Designing a small protein against a loop-built face of a Nocardia lipoprotein

The target is an LppP/LprE family lipoprotein from Nocardia, and the sequence used here may be only one domain of it. The site is built from loops, and its chemistry is mixed. Prolines and a few aliphatic side chains offer flat, greasy patches, several acidic residues cluster along one stretch, an arginine sits near the far end, and exposed backbone groups are left wanting hydrogen-bond partners. A binder therefore has to pair its charges correctly, cover the nonpolar patches and satisfy the backbone, all on one small surface. Nothing here was measured at the bench: the structures and the outcomes alike are computed predictions.

Target sequence: MSSPEPAPPTSDAPTSAQVPDGPVTAGAGRCLDPNSPLVAAAISSLGFAPGGNPFAVERTSDAAVGSCPALLWALVGTPHGTASSPSHVLFFAHAGYLGTATTAATPYTEVVGSSDRTVEVRYRWLDADEPNCCPAGGPTVITFTLGADGDTITPNPAIPNEVGLPVR

The starting binder has 69 residues, with three β-strands followed by a helix: MEVKILKIVKEEEYELNGKRYYDYPLLVEYEENGEKYREYFLLRRSSKKTREELVEILKKTVELHIKHR

Modelled complex:
């Protein structure tokens, strides 16, 4: 049994706009390229980390193009810092930058999981007079979910008041 | 161990859940095995501290930091 392969249909070829096949953060075969201009601009928008340096990329979404999650992320932190140094988690949709997980940068911040539309962030904080190595506050894991609108990020549970206080 | 405060980035005083906190975000220089390190430390205290008191706290903080590295 054989199946003849028809010629491609000829038509008054519609002019299709070339739409990039992937998130605007993509580059070098990755869904989020830490070196892309969009990611650099998002980091610049944060201002300076303590010590006067820009925030620096620590970890990011690492999916390859072709399998990009709807929600992408970058964890950025303080150069020459410790675990107590402020960090931000930045969120990106395929269409652009969505902002940070918290208004203020936060100490003891880790991304501990992600899925197509979620990023799980673990926060810890110091209670008073604790050693800097050894925060007893938390851990609390907050799941940030990208809504169906592609724009809204919702934390669950709500972000505790201890996370990111005071605003710096 | 010798520690030096290079900068107090921004002192903060606030209350949360009935407790008063004094935050000292510090850029600190210290030496381990002949090597100098410059690192950020957030100290959160229950009372105000002088610079000299912060240095004494940091000596212990840095010692623990090295052990937990």
């Amino acid at each position: 049994m054989s199946s003849p392969e028809p010629a491609p249909p000829t038509s008054d070829a519609p002019t299709s706009a070339q739409v990039p096949d992937g998130p605007v953060t993509a580059g070098a075969g990755r869904c989020l390229d830490p070196n892309s201009p969009l990611v650099a601009a998002a980091i610049s928008s944060l201002g300076f980390a303590p010590g006067g340096n820009p925030f620096a990329v620590e970890r990011t979404s690492d999916a390859a193009v072709g399998s990009c999650p709807a929600l992408l992320w970058a964890l950025v932190g303080t150069p020459h810092g410790t675990a107590s140094s402020p960090s931000h988690v930045l969120f990106f949709a395929h269409a652009g930058y969505l902002g940070t997980a918290t208004t203020a940068a936060t100490p003891y911040t880790e991304v501990v999981g992600s899925s197509d539309r979620t990023v799980e962030v673990r926060y810890r904080w110091l209670d008073a007079d604790e050693p800097n190595c050894c925060p007893a506050g938390g851990p609390t894991v907050i799941t940030f979910t990208l809504g169906a609108d592609g724009d809204t990020i919702t934390p669950n549970p709500a972000i505790p008041n201890e996370v990111g206080l005071p605003v710096r | 161990m010798e520690v030096k405060i290079l900068k107090i980035v921004k002192e903060e005083e606030y209350e949360l859940n009935g407790k008063r906190y004094y935050d000292y975000p510090l850029l600190v220089e210290y030496e381990e095995n002949g090597e100098k390190y410059r690192e950020y430390f957030l100290l959160r205290r229950s009372s105000k501290k002088t610079r000299e008191e912060l240095v004494e706290i940091l000596k212990k903080t840095v010692e623990l930091h090295i052990k937990h590295r």

In the starting model, strand 3 of the binder did much of the work. Its Y40 lay against the target's P50, S84, S85 and P86, while its R44 and R45 faced the acidic D127 and D129. On strand 1, the binder's E12 and Y14 met the target's P166, and the helix reached N132, P131, T82 and C133.

The first mutant combined R44→S, R45→N and T61→L. It was a far poorer predicted binder, so the start stood. R44 had hydrogen-bonded to the backbone of the target's L126 and L165, R45 had formed a salt bridge with D129, and T61 on the helix had touched N132. The model gave no trustworthy placement for the replacements. Short, neutral serine cannot supply arginine's charge or reach, which may have contributed.

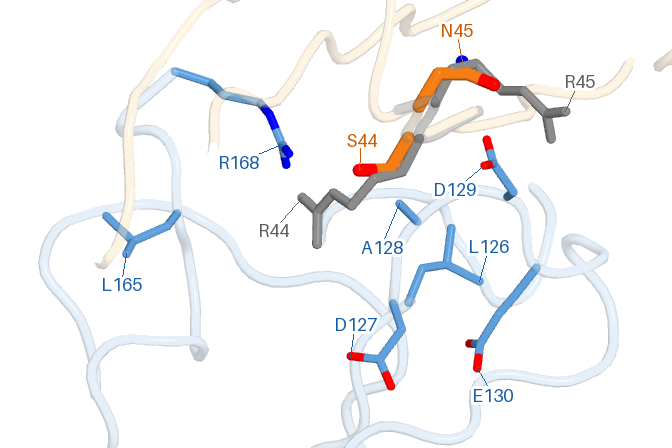
Close-up of R44→S and R45→N laid onto the earlier design's pose, with the old side chains gray, the new ones orange and the target's residues, including D127 and D129, blue. These views use one predicted model apiece and draw its polar contacts as dashes; the description keeps to bonds found in a majority of the models.

Next came N17→R, D23→Q and R38→M, and the predicted effect was strongly negative. The starting design was kept. In the loop after strand 1, R17 exchanged N17's hydrogen bond to the target's E162 for a salt bridge, while positions 23 and 38 made only marginal contact before and after. The contacts do not explain so large a drop, since the most visible local change looked favorable.

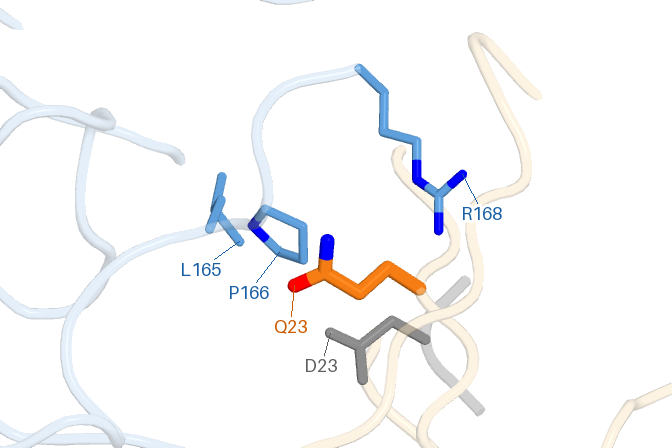
Close-up of D23→Q near the target's L165, P166 and R168.

Another mutant paired N17→H with R44→K. It too was a much poorer predicted binder and was dropped. The changes put at risk N17's hydrogen bond to the target's E162 and R44's contacts with L126, D127, D129 and L165, but the new complex could not be placed reliably. Lysine keeps the positive charge yet has fewer hydrogen-bonding groups than arginine, a possible factor that this pair cannot isolate.

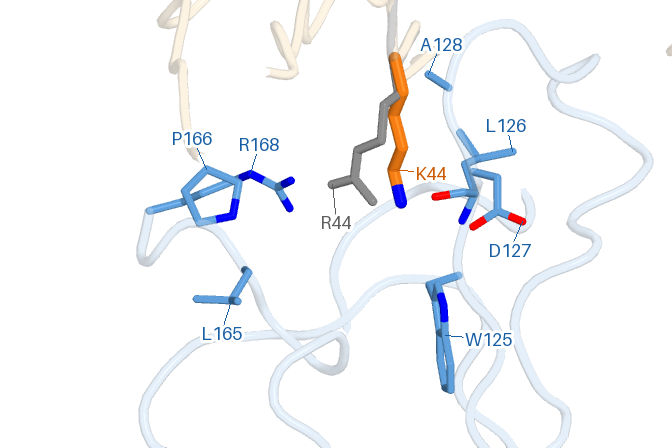
Close-up of R44→K laid onto the earlier design's pose, near the target's L126, D127 and L165.

The mutant with E12→I, D23→E and L27→F had a plainly negative predicted effect, and the start remained the best design so far. On strand 1, I12 moved from the target's P166 to R168. On strand 2, E23 gained a salt bridge with R168, while F27 lost L27's contact with G51. Gains and losses were mixed, and the contacts do not settle which change did the harm.

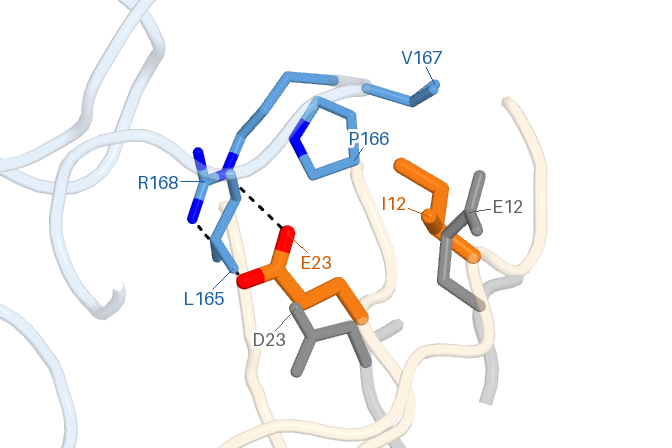
Close-up of E12→I and D23→E near the target's P166 and R168.

Three changes on strand 3, R38→K, R44→K and R45→M, made a far poorer predicted binder, and none was carried forward. R38 had only grazed the target's H80, whereas R44 and R45 had engaged the acidic stretch around D127 and D129. With no dependable model of the new interface, the cause cannot be assigned to any one of them.

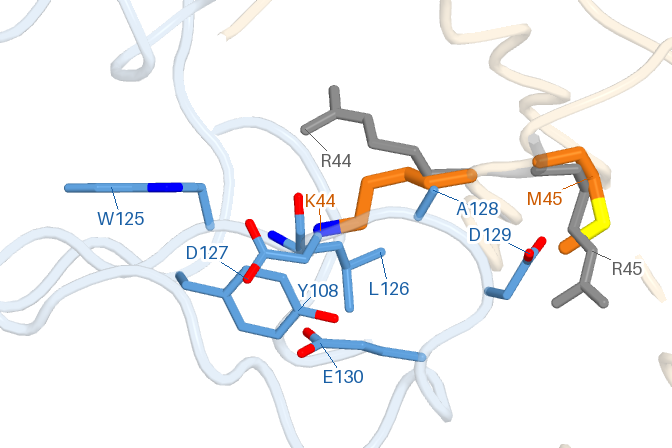
Close-up of R44→K and R45→M laid onto the earlier design's pose, near the target's L126, D127 and D129.

With N17→Y and D23→W, the predicted effect was again strongly negative, and the start was retained. N17 had hydrogen-bonded to the target's E162, and D23 had sat at the edge of L165 and P166. The new arrangement could not be modelled with confidence. Both changes put a large aromatic ring where a small polar side chain had been, so crowding is a reasonable suspicion.

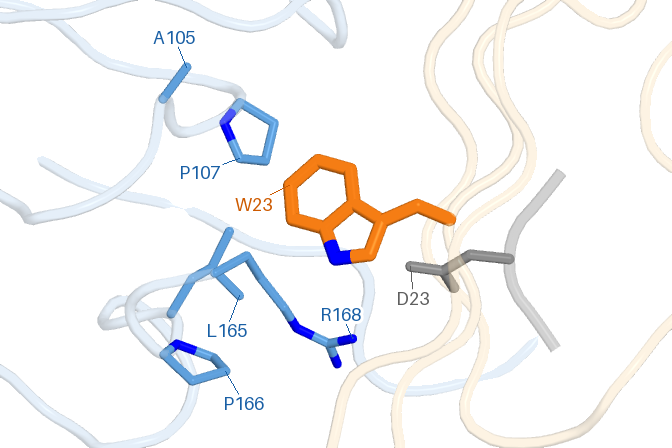
Close-up of D23→W near the target's L165, P166 and R168.

The mutant carrying Y14→R, Y40→E and R44→F was a far poorer predicted binder, leaving the start in place. Y14 had rested on the target's P166, Y40 on P50, P86 and the two serines, and R44 on L126 and D127. No reliable pose emerged. Replacing Y40's aromatic ring with a charged glutamate beside prolines probably suited the site badly, though the other two changes may share the blame.

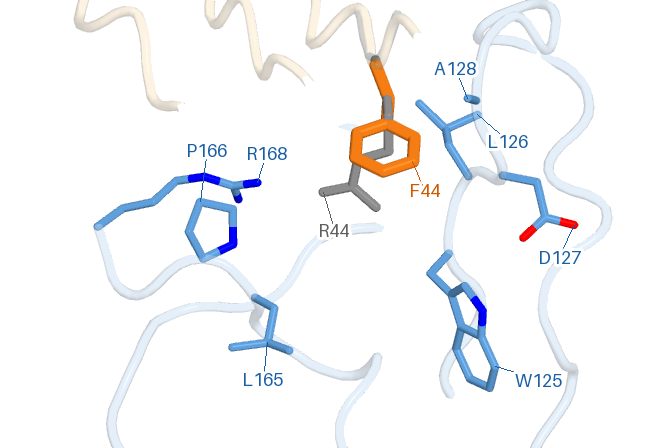
Close-up of R44→F laid onto the earlier design's pose, near the target's L126, D127 and P166.

Two strand 1 lysines were then altered together, K7→E and K10→G. This was a far better predicted binder, and it became the best design so far, carrying E7 and G10 forward. Neither position had a lasting contact with the target before or after. Elsewhere, the binder's K19 gained a salt bridge and Y21 a hydrogen bond, both to the target's D127, while Y40 gave up S84 and S85 and reached G51. Any benefit from the two changes must be indirect, and the contacts do not show how it arose.

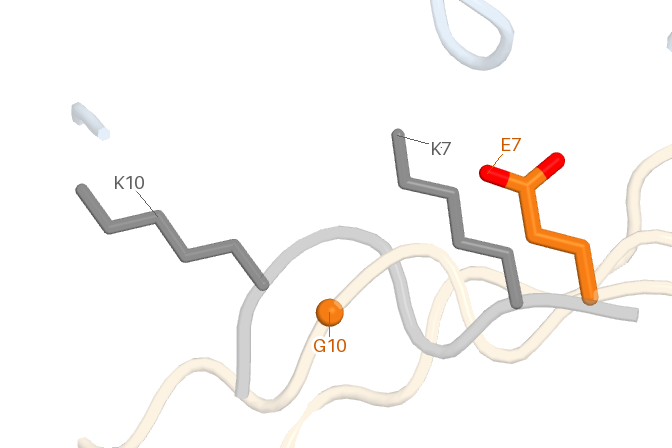
Close-up of K7→E and K10→G, with no target residue close enough to be drawn.

On that new background, R44→K and R45→Q had a strongly negative predicted effect and were not kept. K44 still touched the target's L126 and held its backbone pairing with D129, but lost the side-chain hydrogen bond to the backbone of L126. Q45 lost the salt bridge with D129. N17's hydrogen bond to E162 and K19's salt bridge with D127 vanished too. This combined loss of polar pairing may explain the fall.

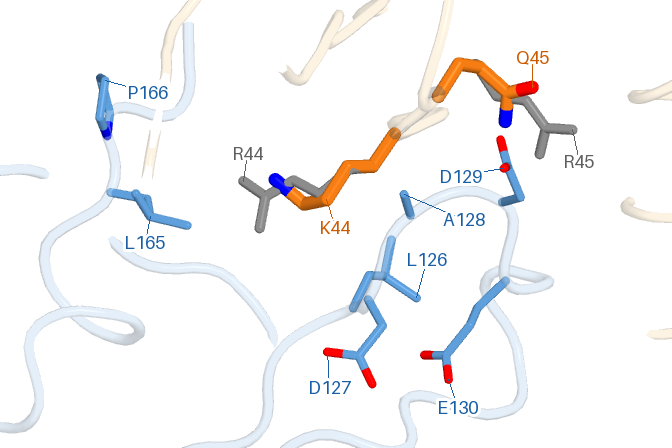
Close-up of R44→K and R45→Q near the target's L126, D127 and D129.

The mutant with L16→A and L42→P was a much poorer predicted binder, so both leucines stayed. A16 still lay against the target's N161 and E162. On strand 3, P42 kept a backbone hydrogen bond to N132 but lost the one to S84. Proline's ring reduces what its backbone can hydrogen-bond, which fits that loss, although the smaller side chain at 16 may also have mattered.

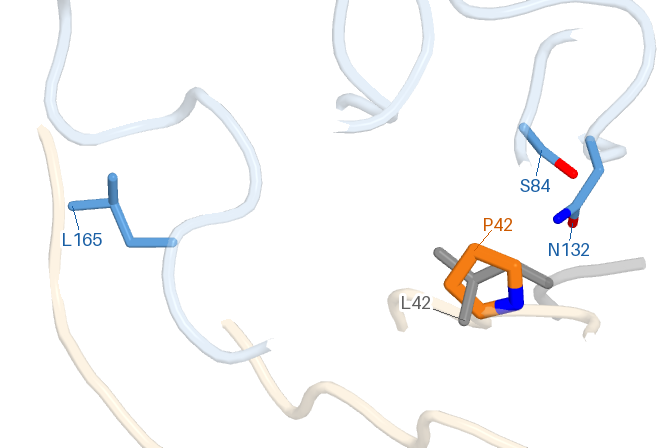
Close-up of L42→P near the target's S84, N132 and L165.

Then N17→D, F41→W and R44→M were combined, and the predicted effect was strongly negative; the best design so far was unchanged. The binder settled in a different place on the target, with W41 against P37 and L38 and M44 against A26 and V65. D17 had no lasting contact, where N17 had hydrogen-bonded to E162. Putting an acid opposite that glutamate invites repulsion, one possible reason for the shift.

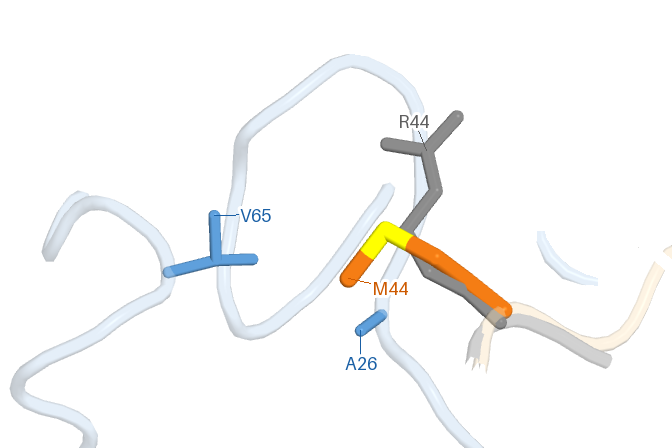
Close-up of R44→M, with the old binder laid onto the new pose, near the target's A26 and V65.

F41→A and S46→F together gave a far poorer predicted binder and were discarded. F41 had covered the target's T82 and N132, and S46, in the loop after strand 3, had hydrogen-bonded to D129 through both its backbone and its side chain. The altered complex had no reliable placement. Alanine offers less nonpolar surface and phenylalanine's side chain cannot hydrogen-bond, so either change could have hurt.

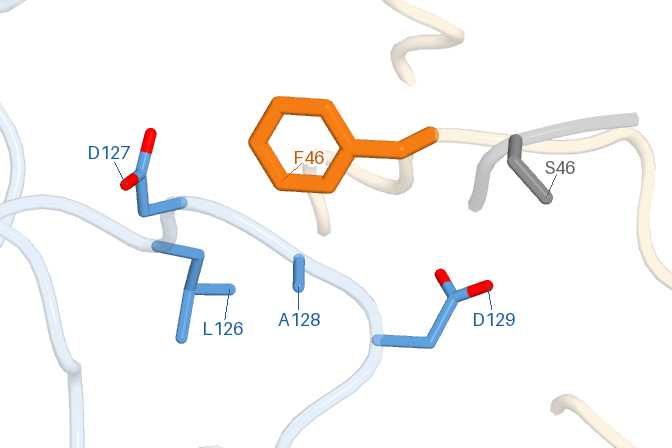
Close-up of S46→F near the target's L126, D127 and D129.

The mutant with V9→Q and E39→S had a strongly negative predicted effect, and neither change was retained. Q9 grazed the target's P50 and G51 just as V9 had. S39 traded packing against T82 for a hydrogen bond to the backbone of H80. Contacts made by the binder's L16, Y40 and H68 thinned elsewhere, but nothing local accounts for the size of the drop.

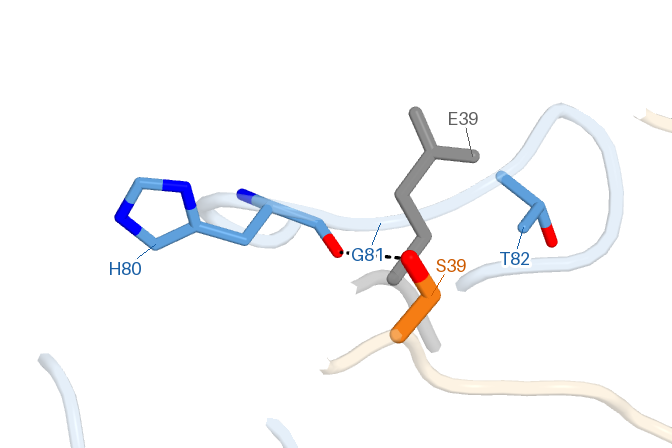
Close-up of E39→S near the target's H80, G81 and T82.

With E12→D and R45→Y, the result was a poorer predicted binder, by a plain margin, and the best design so far stood. D12 still touched the target's R168 but lost E12's salt bridge with it. Y45 still packed against D129 without R45's charge pairing. Aspartate is shorter than glutamate, which may explain the broken pairing at R168, but the two changes were not separated.

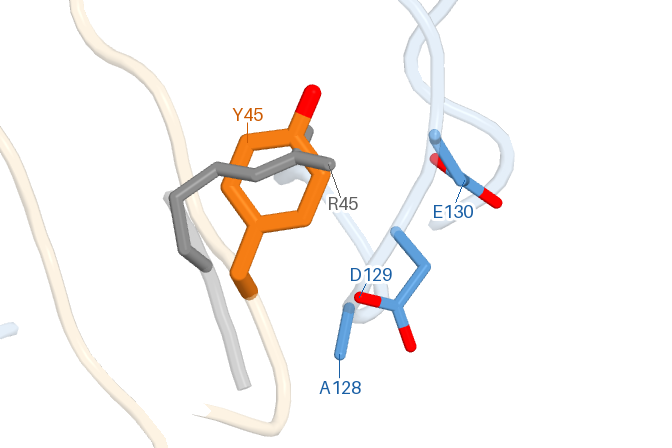
Close-up of R45→Y near the target's A128, D129 and E130.

K19→V and H68→S also made a poorer predicted binder, again plainly so, and were left behind. On strand 2, V19 could not replace K19's salt bridge with the target's D127, and Y21's hydrogen bond to the same residue went too. On the helix, S68 only grazed C133, where H68 had packed against C133 and C134. Losing a positive charge beside an acid is a plausible cause.

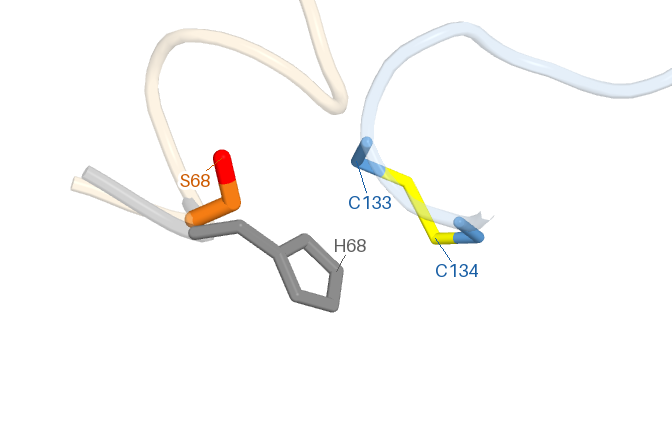
Close-up of H68→S near the target's C133 and C134.

Y14→F and R45→L left the prediction essentially unchanged, so the pair was not adopted. F14 kept its aromatic ring but moved from the target's P166 to L165. L45 lost the salt bridge with D129 and only skimmed that region. New contacts by the binder's V9, L16 and P25 with R168 and L165 may have offset the loss.

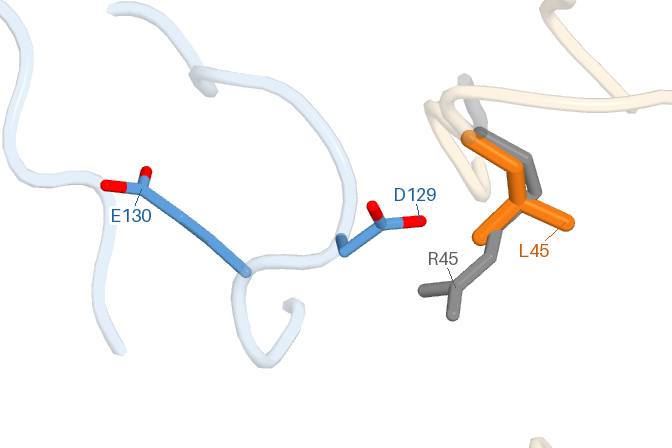
Close-up of R45→L near the target's D129 and E130.

The mutant combining P25→I, L27→Y and T61→D had a positive predicted effect of plain size. It became the best design so far, adding I25, Y27 and D61 to E7 and G10. On strand 2, I25 gained packing against the target's P50, while position 27 had no lasting contact before or after. On the helix, D61 touched P131 as well as N132 and added a hydrogen bond to the backbone of N132. These new nonpolar and polar contacts may both have helped, but their shares are unknown.

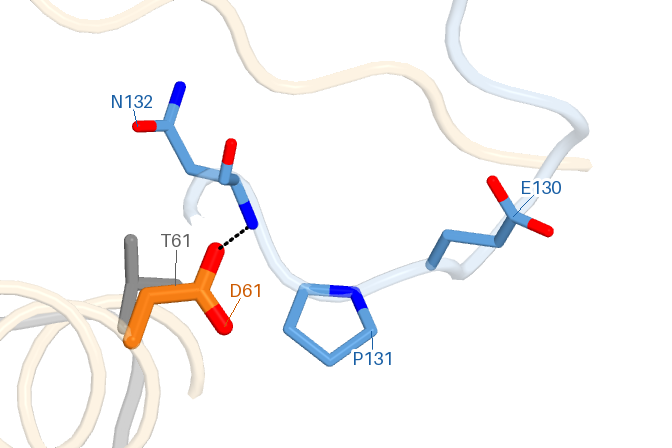
Close-up of T61→D near the target's E130, P131 and N132.

R38→L, R45→H and H68→V produced no meaningful predicted change, and the best design so far was kept. L38 grazed the target's H80 as R38 had. H45 replaced the salt bridge to D129 with a hydrogen bond, and V68 made less contact with the cysteines. The binder's L42 gained packing on L165, which may have helped to balance the smaller losses.

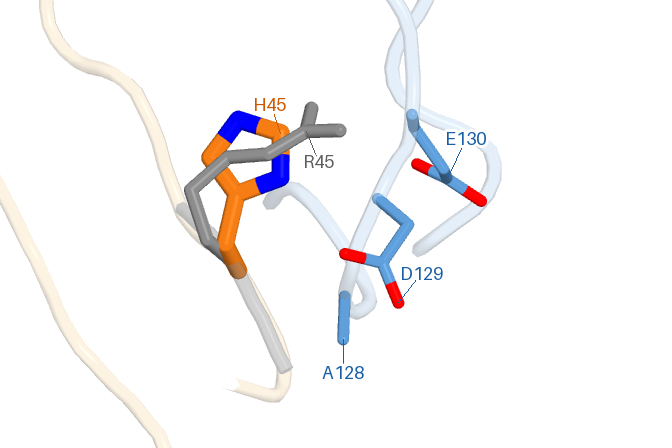
Close-up of R45→H near the target's A128, D129 and E130.

R44→K and R45→Q returned, now with L58→M, and this mutant was predicted to bind about as well as its parent; it was not carried forward. K44 kept its packing on the target's L126 and D127 and its backbone pairing with D129, while Q45 lost the salt bridge. K19 and Y21 also lost their contacts with D127. Unlike in the earlier test of this pair, N17's hydrogen bond to E162 was not lost, which may be part of the difference. M58, on the helix, had no lasting contact with the target.

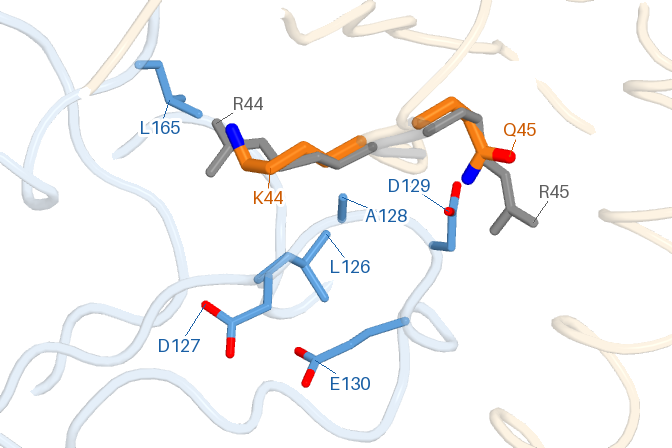
Close-up of R44→K and R45→Q near the target's L126, D127 and D129.

The overall best was therefore the design carrying K7→E, K10→G, P25→I, L27→Y and T61→D, a far better predicted binder than the start: MEVKILEIVGEEEYELNGKRYYDYILYVEYEENGEKYREYFLLRRSSKKTREELVEILKKDVELHIKHR

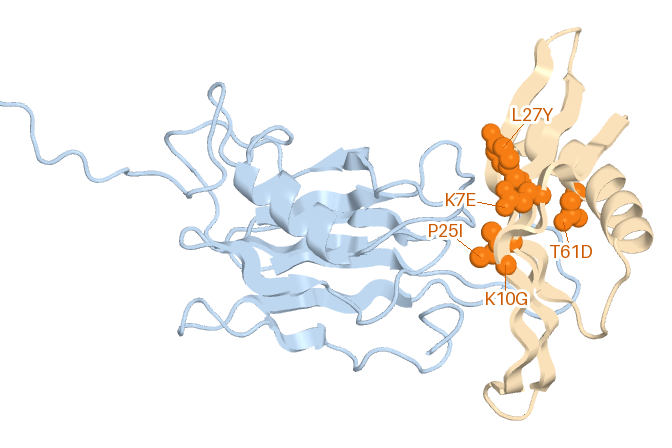
The whole final complex, with the target pale blue, the binder pale orange and the side chains that differ from the start shown as orange spheres.

What this target wants, as far as the predictions show, is a binder whose third strand pairs with its loops through the backbone while side chains match the local charge. Position 44 favors arginine beside the target's L126 and D127. Serine, phenylalanine and methionine there all appeared in much poorer mutants, and lysine did in three of four, though always alongside other changes. Position 45 is more forgiving: arginine pairs with D129, yet leucine, histidine and glutamine each appeared in a mutant that held its level.

At 17, the predictions favor asparagine, which hydrogen-bonds to E162; arginine, histidine, tyrosine and aspartate all came with large losses. Glutamate at 12 suits R168, and lysine at 19 suits D127, though neither was tested alone. Aspartate at 23 is also best left in place, for reasons the contacts do not reveal.

For the nonpolar patches, aromatic residues at 40 and 41 look well suited to P50 and T82, and position 14 accepted phenylalanine in place of tyrosine. Isoleucine at 25 and aspartate at 61 came in together with a gain, and their contacts with P50 and N132 make both sensible choices. Positions 7 and 10 are a reminder that residues away from the interface can matter, since glutamate and glycine there accompanied the largest predicted improvement.

The changes to avoid are an acid at 17 or 40, bulky aromatics at 17 and 23, proline at 42, and phenylalanine at 46, where serine hydrogen-bonds to D129. Each of these cautions rests on mutants with several changes, so single changes would be the natural way to test them.